# A nanobody against the helical face of a STAS domain

How do you hold on to a surface that is both greasy and charged? Our target, a STAS domain-containing protein from Streptosporangiales, presents a mostly helical site where leucines and a tyrosine lie among arginines. A binder has to cover the nonpolar parts without stranding the charged ones away from water and from a partner.

Here is the target: MTTGRLRITETEVDSRVSVVTVGGDLDMDTCHLLQAALARARPRVAIDLAALTSADSYGLTVLLATHRHAQAAGGRALVCGTGDLMRALFRQRGLDRVLELRATLEEAVAELRAL

And here is the starting nanobody: DVQLVESGGGLVQAGGSLRVSCAASGRTSSTHAMGWFRQAPGKEREFVAAIHWFLDYAYYADSVKGRFTISRDSAKNTVYLQMNSLKPEDTAVYYCAADRDFLTIALSQIDDVDYWGQGTQVTVSS

In silico complex, binder last:
Amino acid sequence: MTTGRLRITETEVDSRVSVVTVGGDLDMDTCHLLQAALARARPRVAIDLAALTSADSYGLTVLLATHRHAQAAGGRALVCGTGDLMRALFRQRGLDRVLELRATLEEAVAELRAL
Amino acid sequence: DVQLVESGGGLVQAGGSLRVSCAASGRTSSTHAMGWFRQAPGKEREFVAAIHWFLDYAYYADSVKGRFTISRDSAKNTVYLQMNSLKPEDTAVYYCAADRDFLTIALSQIDDVDYWGQGTQVTVSS
């Protein structure tokens, strides 16, 4: 069990595209940090989960919300960098049918910039 | 040990509005989400809207987005569904749901929902 701590890095790729990198534990105690980062992000956001080690229902709920948040801002959210454990969790909960998943951050950023 | 009581259903003309309520009582401390499902005669119960009690986040089915608003009153342990621009296709029994997990409700995992209300009928005439 990983001790709960969330690390977030926010990068503006350009005037329309942000990268939000998420590492550690995304749970009831930490998910507000991701909510705040997404509220600051440009309308097109790539959310990189490569360093994410765990997520609970609160954390997954914030990830579900990213799709609606981006649409409300006139943009789009792509989730990338998921490992096997996180992909299995997404599939178990049906999140893979709702979230727009890409294999890598590079793919996600390239796609968002081409819009 | 959680009881959900819906109210506010009725008959309304197409294009009209109606507000339904669901009051929760009992051991509600582990309830982290509430929401609404609906069931028309001969159809499966389908997700309408959910609200996360602590994150104050709302999620809607595509068929109602922009027309329906879910909200809550924490002091009364009550959730509301404001239904505007109603259509005959919205006619159904509306069921309140509560669960410890928002995603159970929001992603329509009906068999896993902790608590259901008895339902309230909404009828939209053309």

Numbering runs sequentially along each chain, with no antibody scheme. The structures and binding effects we discuss are a prediction model's presumably sensible guesses, and none has been measured.

At the outset, the nanobody's CDR1 and CDR2 gather around target Y58, and CDR2 continues along the helix to target R68. CDR3 covers target L60, T61, L64 and L95, while its D101 hydrogen-bonds to target S57 and forms a salt bridge with target R93. We compare each variant with the template, meaning the best design so far.

## CDR2 and CDR3 along the helix

We begin in CDR3. Think of F102T as a large downgrade to predicted binding. In the template, binder F102 rests against target T61, whereas the variant has no reliable placement on the target, so we have no new contacts to read. Threonine is much smaller and more polar, and plausibly cannot cover what the ring covers.

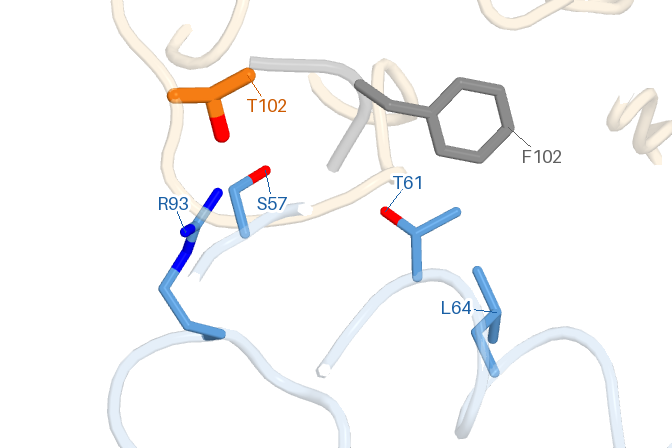
Binder F102T, overlaid on the template's pose near target S57, T61, L64 and R93, with the old side chain gray, the new one orange and target residues blue. Here and below, any dashes link polar atoms that lie close in one sampled model; only those that persist from model to model count as bonds in the text.

Together, L55V and L107N probably impair binding severely, going by the prediction. Binder L55 in CDR2 lies against target Y58 and T61, and binder L107 in CDR3 against target L64, G94 and L95. Valine shortens one nonpolar contact and asparagine puts an amide into the other. The complex becomes uncertain, and we cannot divide the blame.

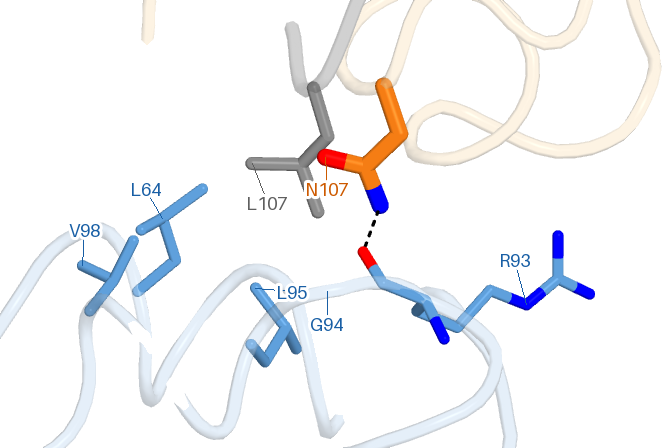
Binder L107N beside target L64, R93, G94, L95 and V98.

L55T, on its own, appears to weaken predicted binding greatly. The leucine's contacts with target Y58 and T61 give way to no dependable arrangement at all. Threonine is shorter and carries a hydroxyl, so I infer that this spot needs leucine's reach, its nonpolar surface, or both.

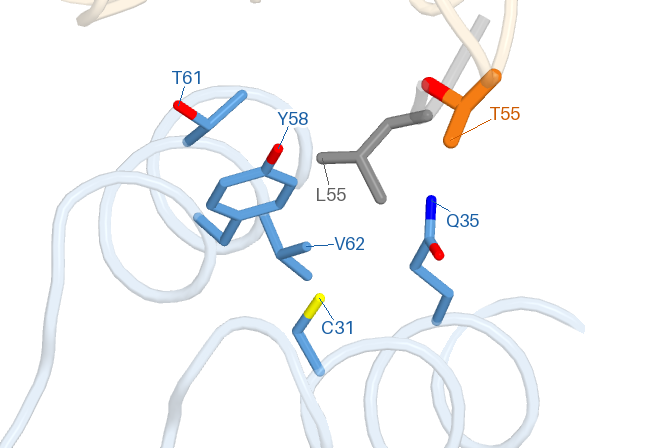
Binder L55T, overlaid on the template's pose near target Y58, T61 and V62.

Think of F102Y as a major loss in modelled binding. The ring that meets target T61 is still there, yet the model can no longer settle on a complex. The only addition is a hydroxyl, which may lack room or a hydrogen-bonding partner. Being aromatic does not seem to be enough here.

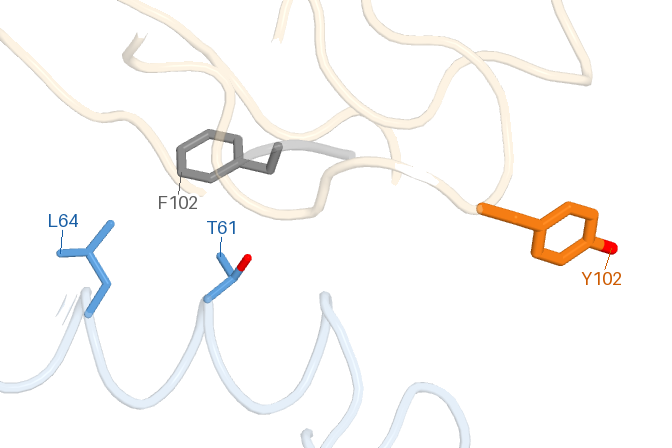
Binder F102Y, overlaid on the template's pose beside target T61 and L64.

The pair F54L and L107P probably does serious damage to predicted binding. Binder F54 in CDR2 normally leans on target Y58, and binder L107 covers the patch around target L95. The variant yields no trustworthy docking. Proline restricts the backbone and could distort CDR3, but the simultaneous loss of the CDR2 ring keeps that a conjecture.

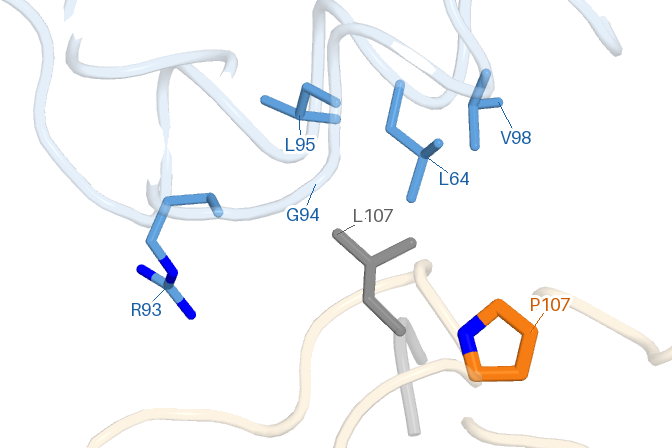
Binder L107P, overlaid on the template's pose near target L64, G94 and L95.

L55Q with A106G appears, in the model, to impair binding heavily. Glutamine brings a polar end to the leucine's place against target Y58 and T61. Binder A106 only grazes target L64, though glycine there could loosen CDR3. With no credible complex to inspect, either replacement could be responsible.

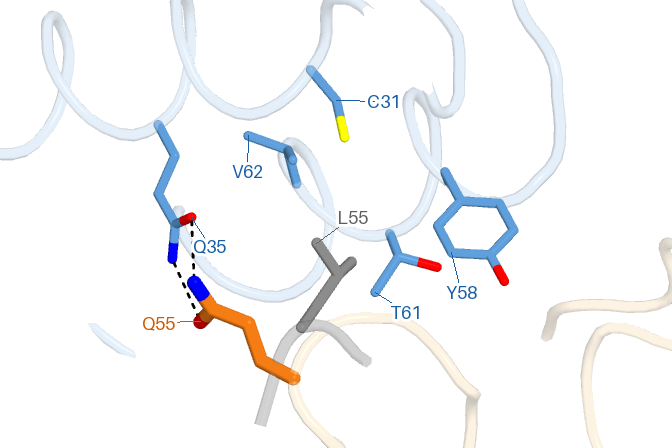
Binder L55Q among target C31, Q35, Y58, T61 and V62.

Think of L103M as a steep drop in expected binding. Binder L103 in CDR3 nestles against target L60 and R93, and with methionine the binding arrangement becomes unclear. Both side chains are nonpolar and similar in size, which suggests that leucine's branched, less flexible shape matters.

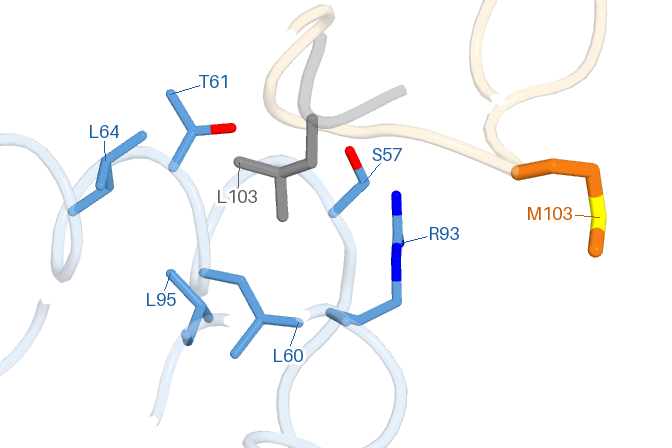
Binder L103M, overlaid on the template's pose near target L60, R93 and L95.

## Target Y58 and the patch around L95

F54I probably makes no real difference to predicted binding. Isoleucine sits against target Y58, as phenylalanine does, so this contact apparently does not require an aromatic ring. With nothing gained, we keep the starting design as the template.

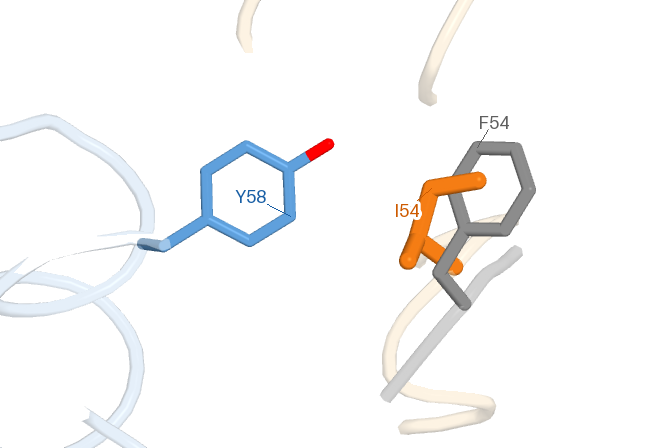
Binder F54I next to target Y58.

L107Y appears to cut modelled binding sharply. Where leucine fits against target L64, G94 and L95, tyrosine leaves the nanobody without a convincing position. This replacement comes alone, so we can hold position 107 responsible. A long, rigid ring with a polar tip may be a poor fit for this nonpolar patch.

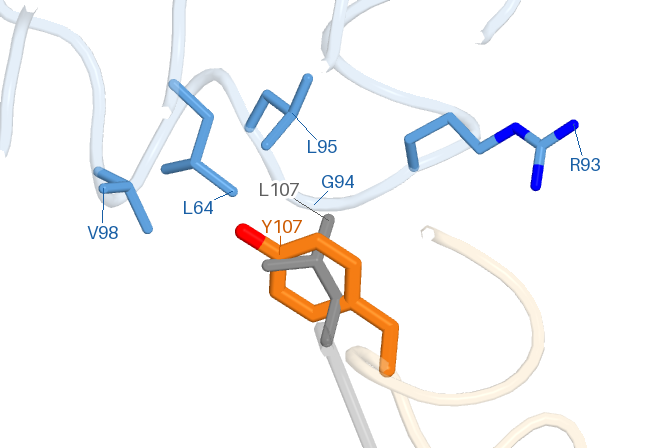
Binder L107Y beside target L64, R93, G94, L95 and V98.

## CDR1 and the edge at R93

Think of A33G, in CDR1, as an upgrade to predicted binding. Neither alanine nor glycine makes steady contact with the target, but over in CDR3, binder T104 gains a hydrogen bond to target R93. Removing a methyl group may let the loops settle differently, although the local contacts do not explain the result. This variant becomes the template.

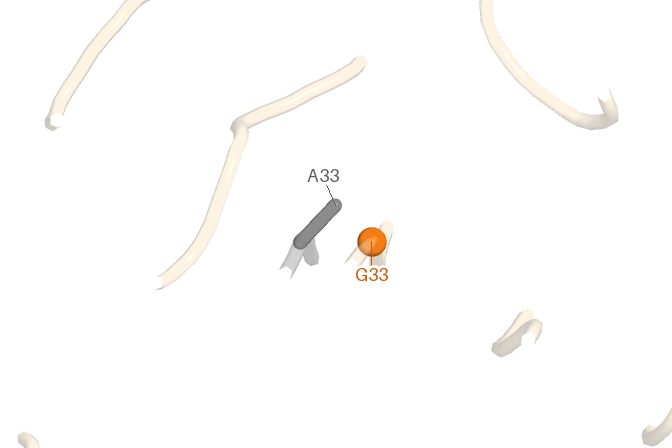
Binder A33G, with no target residue close enough to be drawn.

On that background, F54H plus Q109R probably improves binding, according to the model. Histidine keeps the contact with target Y58, using a smaller, more polar ring. In CDR3, binder Q109 hydrogen-bonds to the backbone of target Q92 and R93, and to the R93 side chain. Arginine retains the bond to Q92 and still lies against R93, but gives up the bonds to it.

Elsewhere, binder L107 regains contact with target G94, and binder T104 loses its bond to target R93. So the prediction improves even as hydrogen bonds disappear, and the contacts offer no simple reason. We cannot credit either replacement alone, and both enter the template.

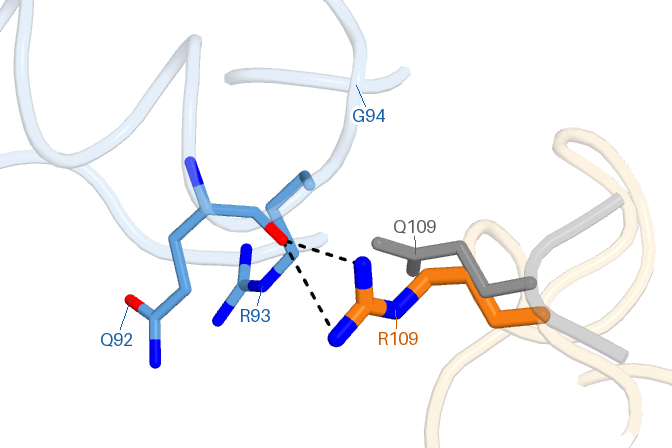
Binder Q109R beside target Q92, R93 and G94.

## The loops facing the Y58–R68 helix

H54V appears to impair predicted binding. Valine still touches target Y58, and binder L107 even picks up a contact with target R93, so the contacts alone do not account for the decline. Since isoleucine could stand in for phenylalanine earlier, perhaps valine is a little too short, with no polar group to compensate. Histidine stays.

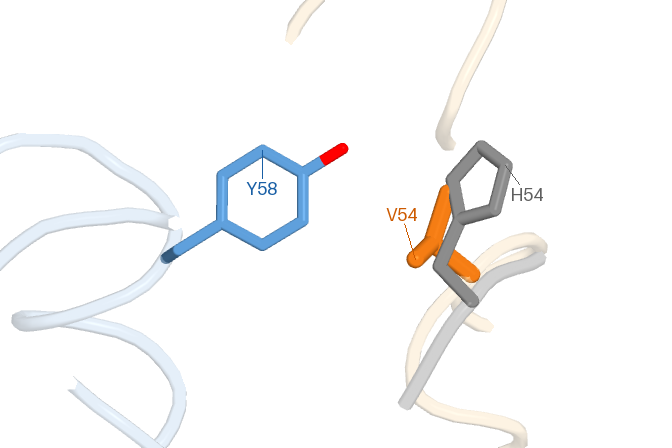
Binder H54V next to target Y58.

Think of Y57D, in CDR2, as a downgrade to computed binding. Binder Y57 spreads over target T61 and A65, while aspartate only brushes them. A short, charged side chain is presumably a poor cover for this stretch of helix, even with target R68 in the neighbourhood. We keep the tyrosine.

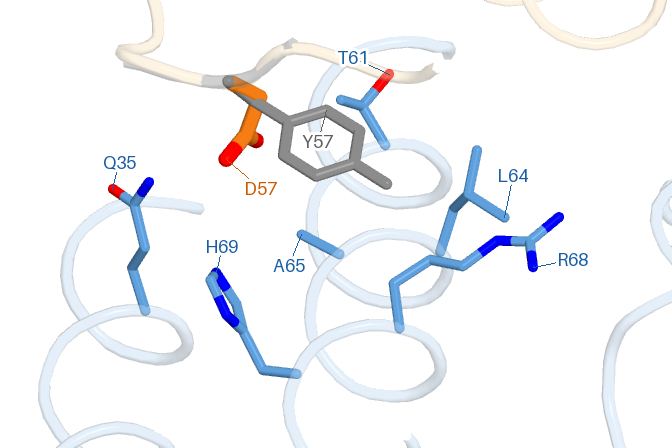
Binder Y57D near target T61, L64, A65 and R68.

Combining L55F and F102Y probably costs a great deal of predicted binding. Both original binder residues touch target T61, with L55 also meeting target Y58, and enlarging them leaves no believable complex. F102Y was already very damaging alone on the starting design, so this tells us little about phenylalanine at position 55.

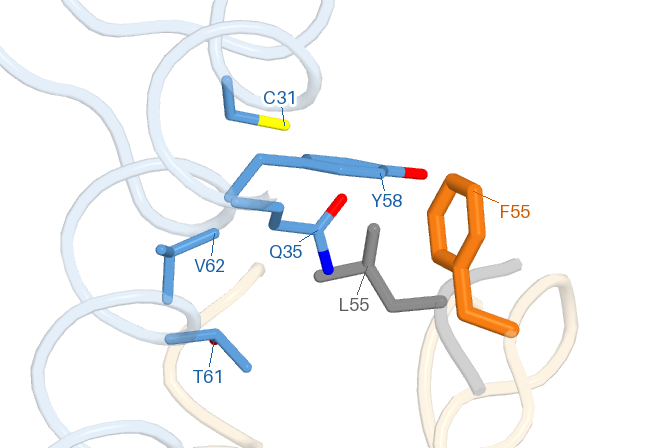
Binder L55F, overlaid on the template's pose near target Y58, T61 and V62.

H32I together with H54D appears to improve modelled binding. In the template, binder H32 in CDR1 lies against target Y58 and hydrogen-bonds to it, whereas isoleucine hardly reaches it. Binder D54 now supplies a hydrogen bond to Y58 while keeping the close contact that histidine had. Farther away, the backbone of framework residue Y60 gains a hydrogen bond to target R68.

In effect, the bond to the tyrosine moves from CDR1 to CDR2. A carboxylate is a good acceptor for a tyrosine hydroxyl, which may be part of the benefit, but the two replacements are never tested separately. Both are carried forward.

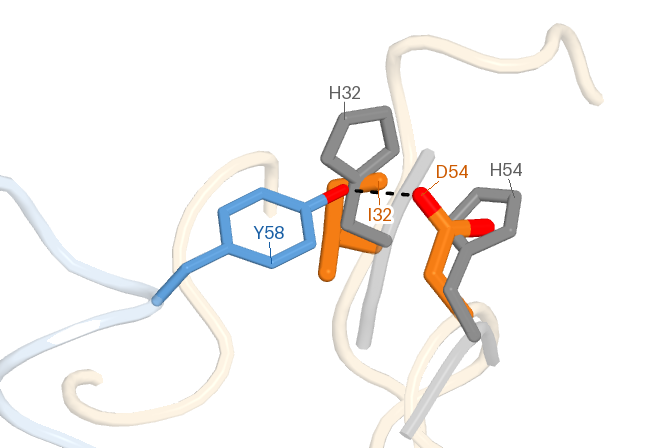
Binder H54D and H32I around target Y58.

## The whole interface

That variant is the overall best. It differs from the start by H32I, A33G, F54D and Q109R, its modelled interface is confident, and its predicted binding is far better.

Its sequence is: DVQLVESGGGLVQAGGSLRVSCAASGRTSSTIGMGWFRQAPGKEREFVAAIHWDLDYAYYADSVKGRFTISRDSAKNTVYLQMNSLKPEDTAVYYCAADRDFLTIALSRIDDVDYWGQGTQVTVSS

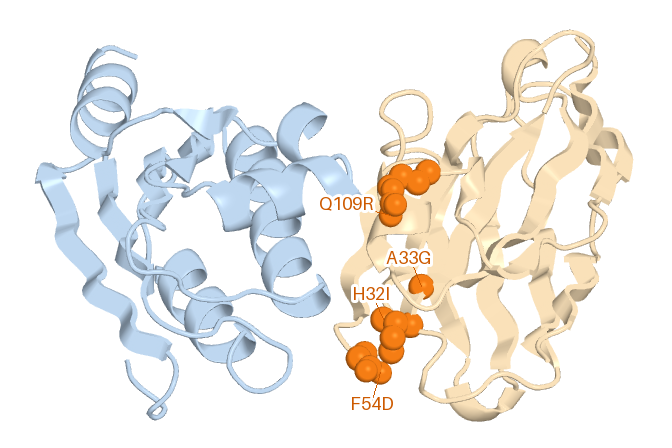
The final complex, with the target pale blue, the binder pale orange and the side chains that differ from the start shown as orange spheres.

So what does this target want? The predictions favor a closely fitted nonpolar centre: binder L55 against target Y58 and T61, F102 against target T61, L103 against target L60 and R93, and L107 against target G94 and L95. Every variant that alters one of these fares far worse, even with changes as mild as an added hydroxyl or methionine for leucine. They also favor a broad side chain at binder position 57, where tyrosine covers target A65 and aspartate does worse.

Around that centre, the favored design supplies polar partners. Binder D101 engages target S57 and R93, and binder R109 lies alongside R93. Target R68 meets binder Y59, the backbone of binder Y60 and a salt bridge from binder D62, although binder K65 puts a like charge nearby.

The room for change is at the margins. The predictions favor glycine at binder position 33 and, in company with I32, a hydrogen-bonding aspartate at position 54, which joins binder H52 against target Y58. They argue against valine at 54 and, above all, against changing the size, shape or polarity of the central leucines and phenylalanine.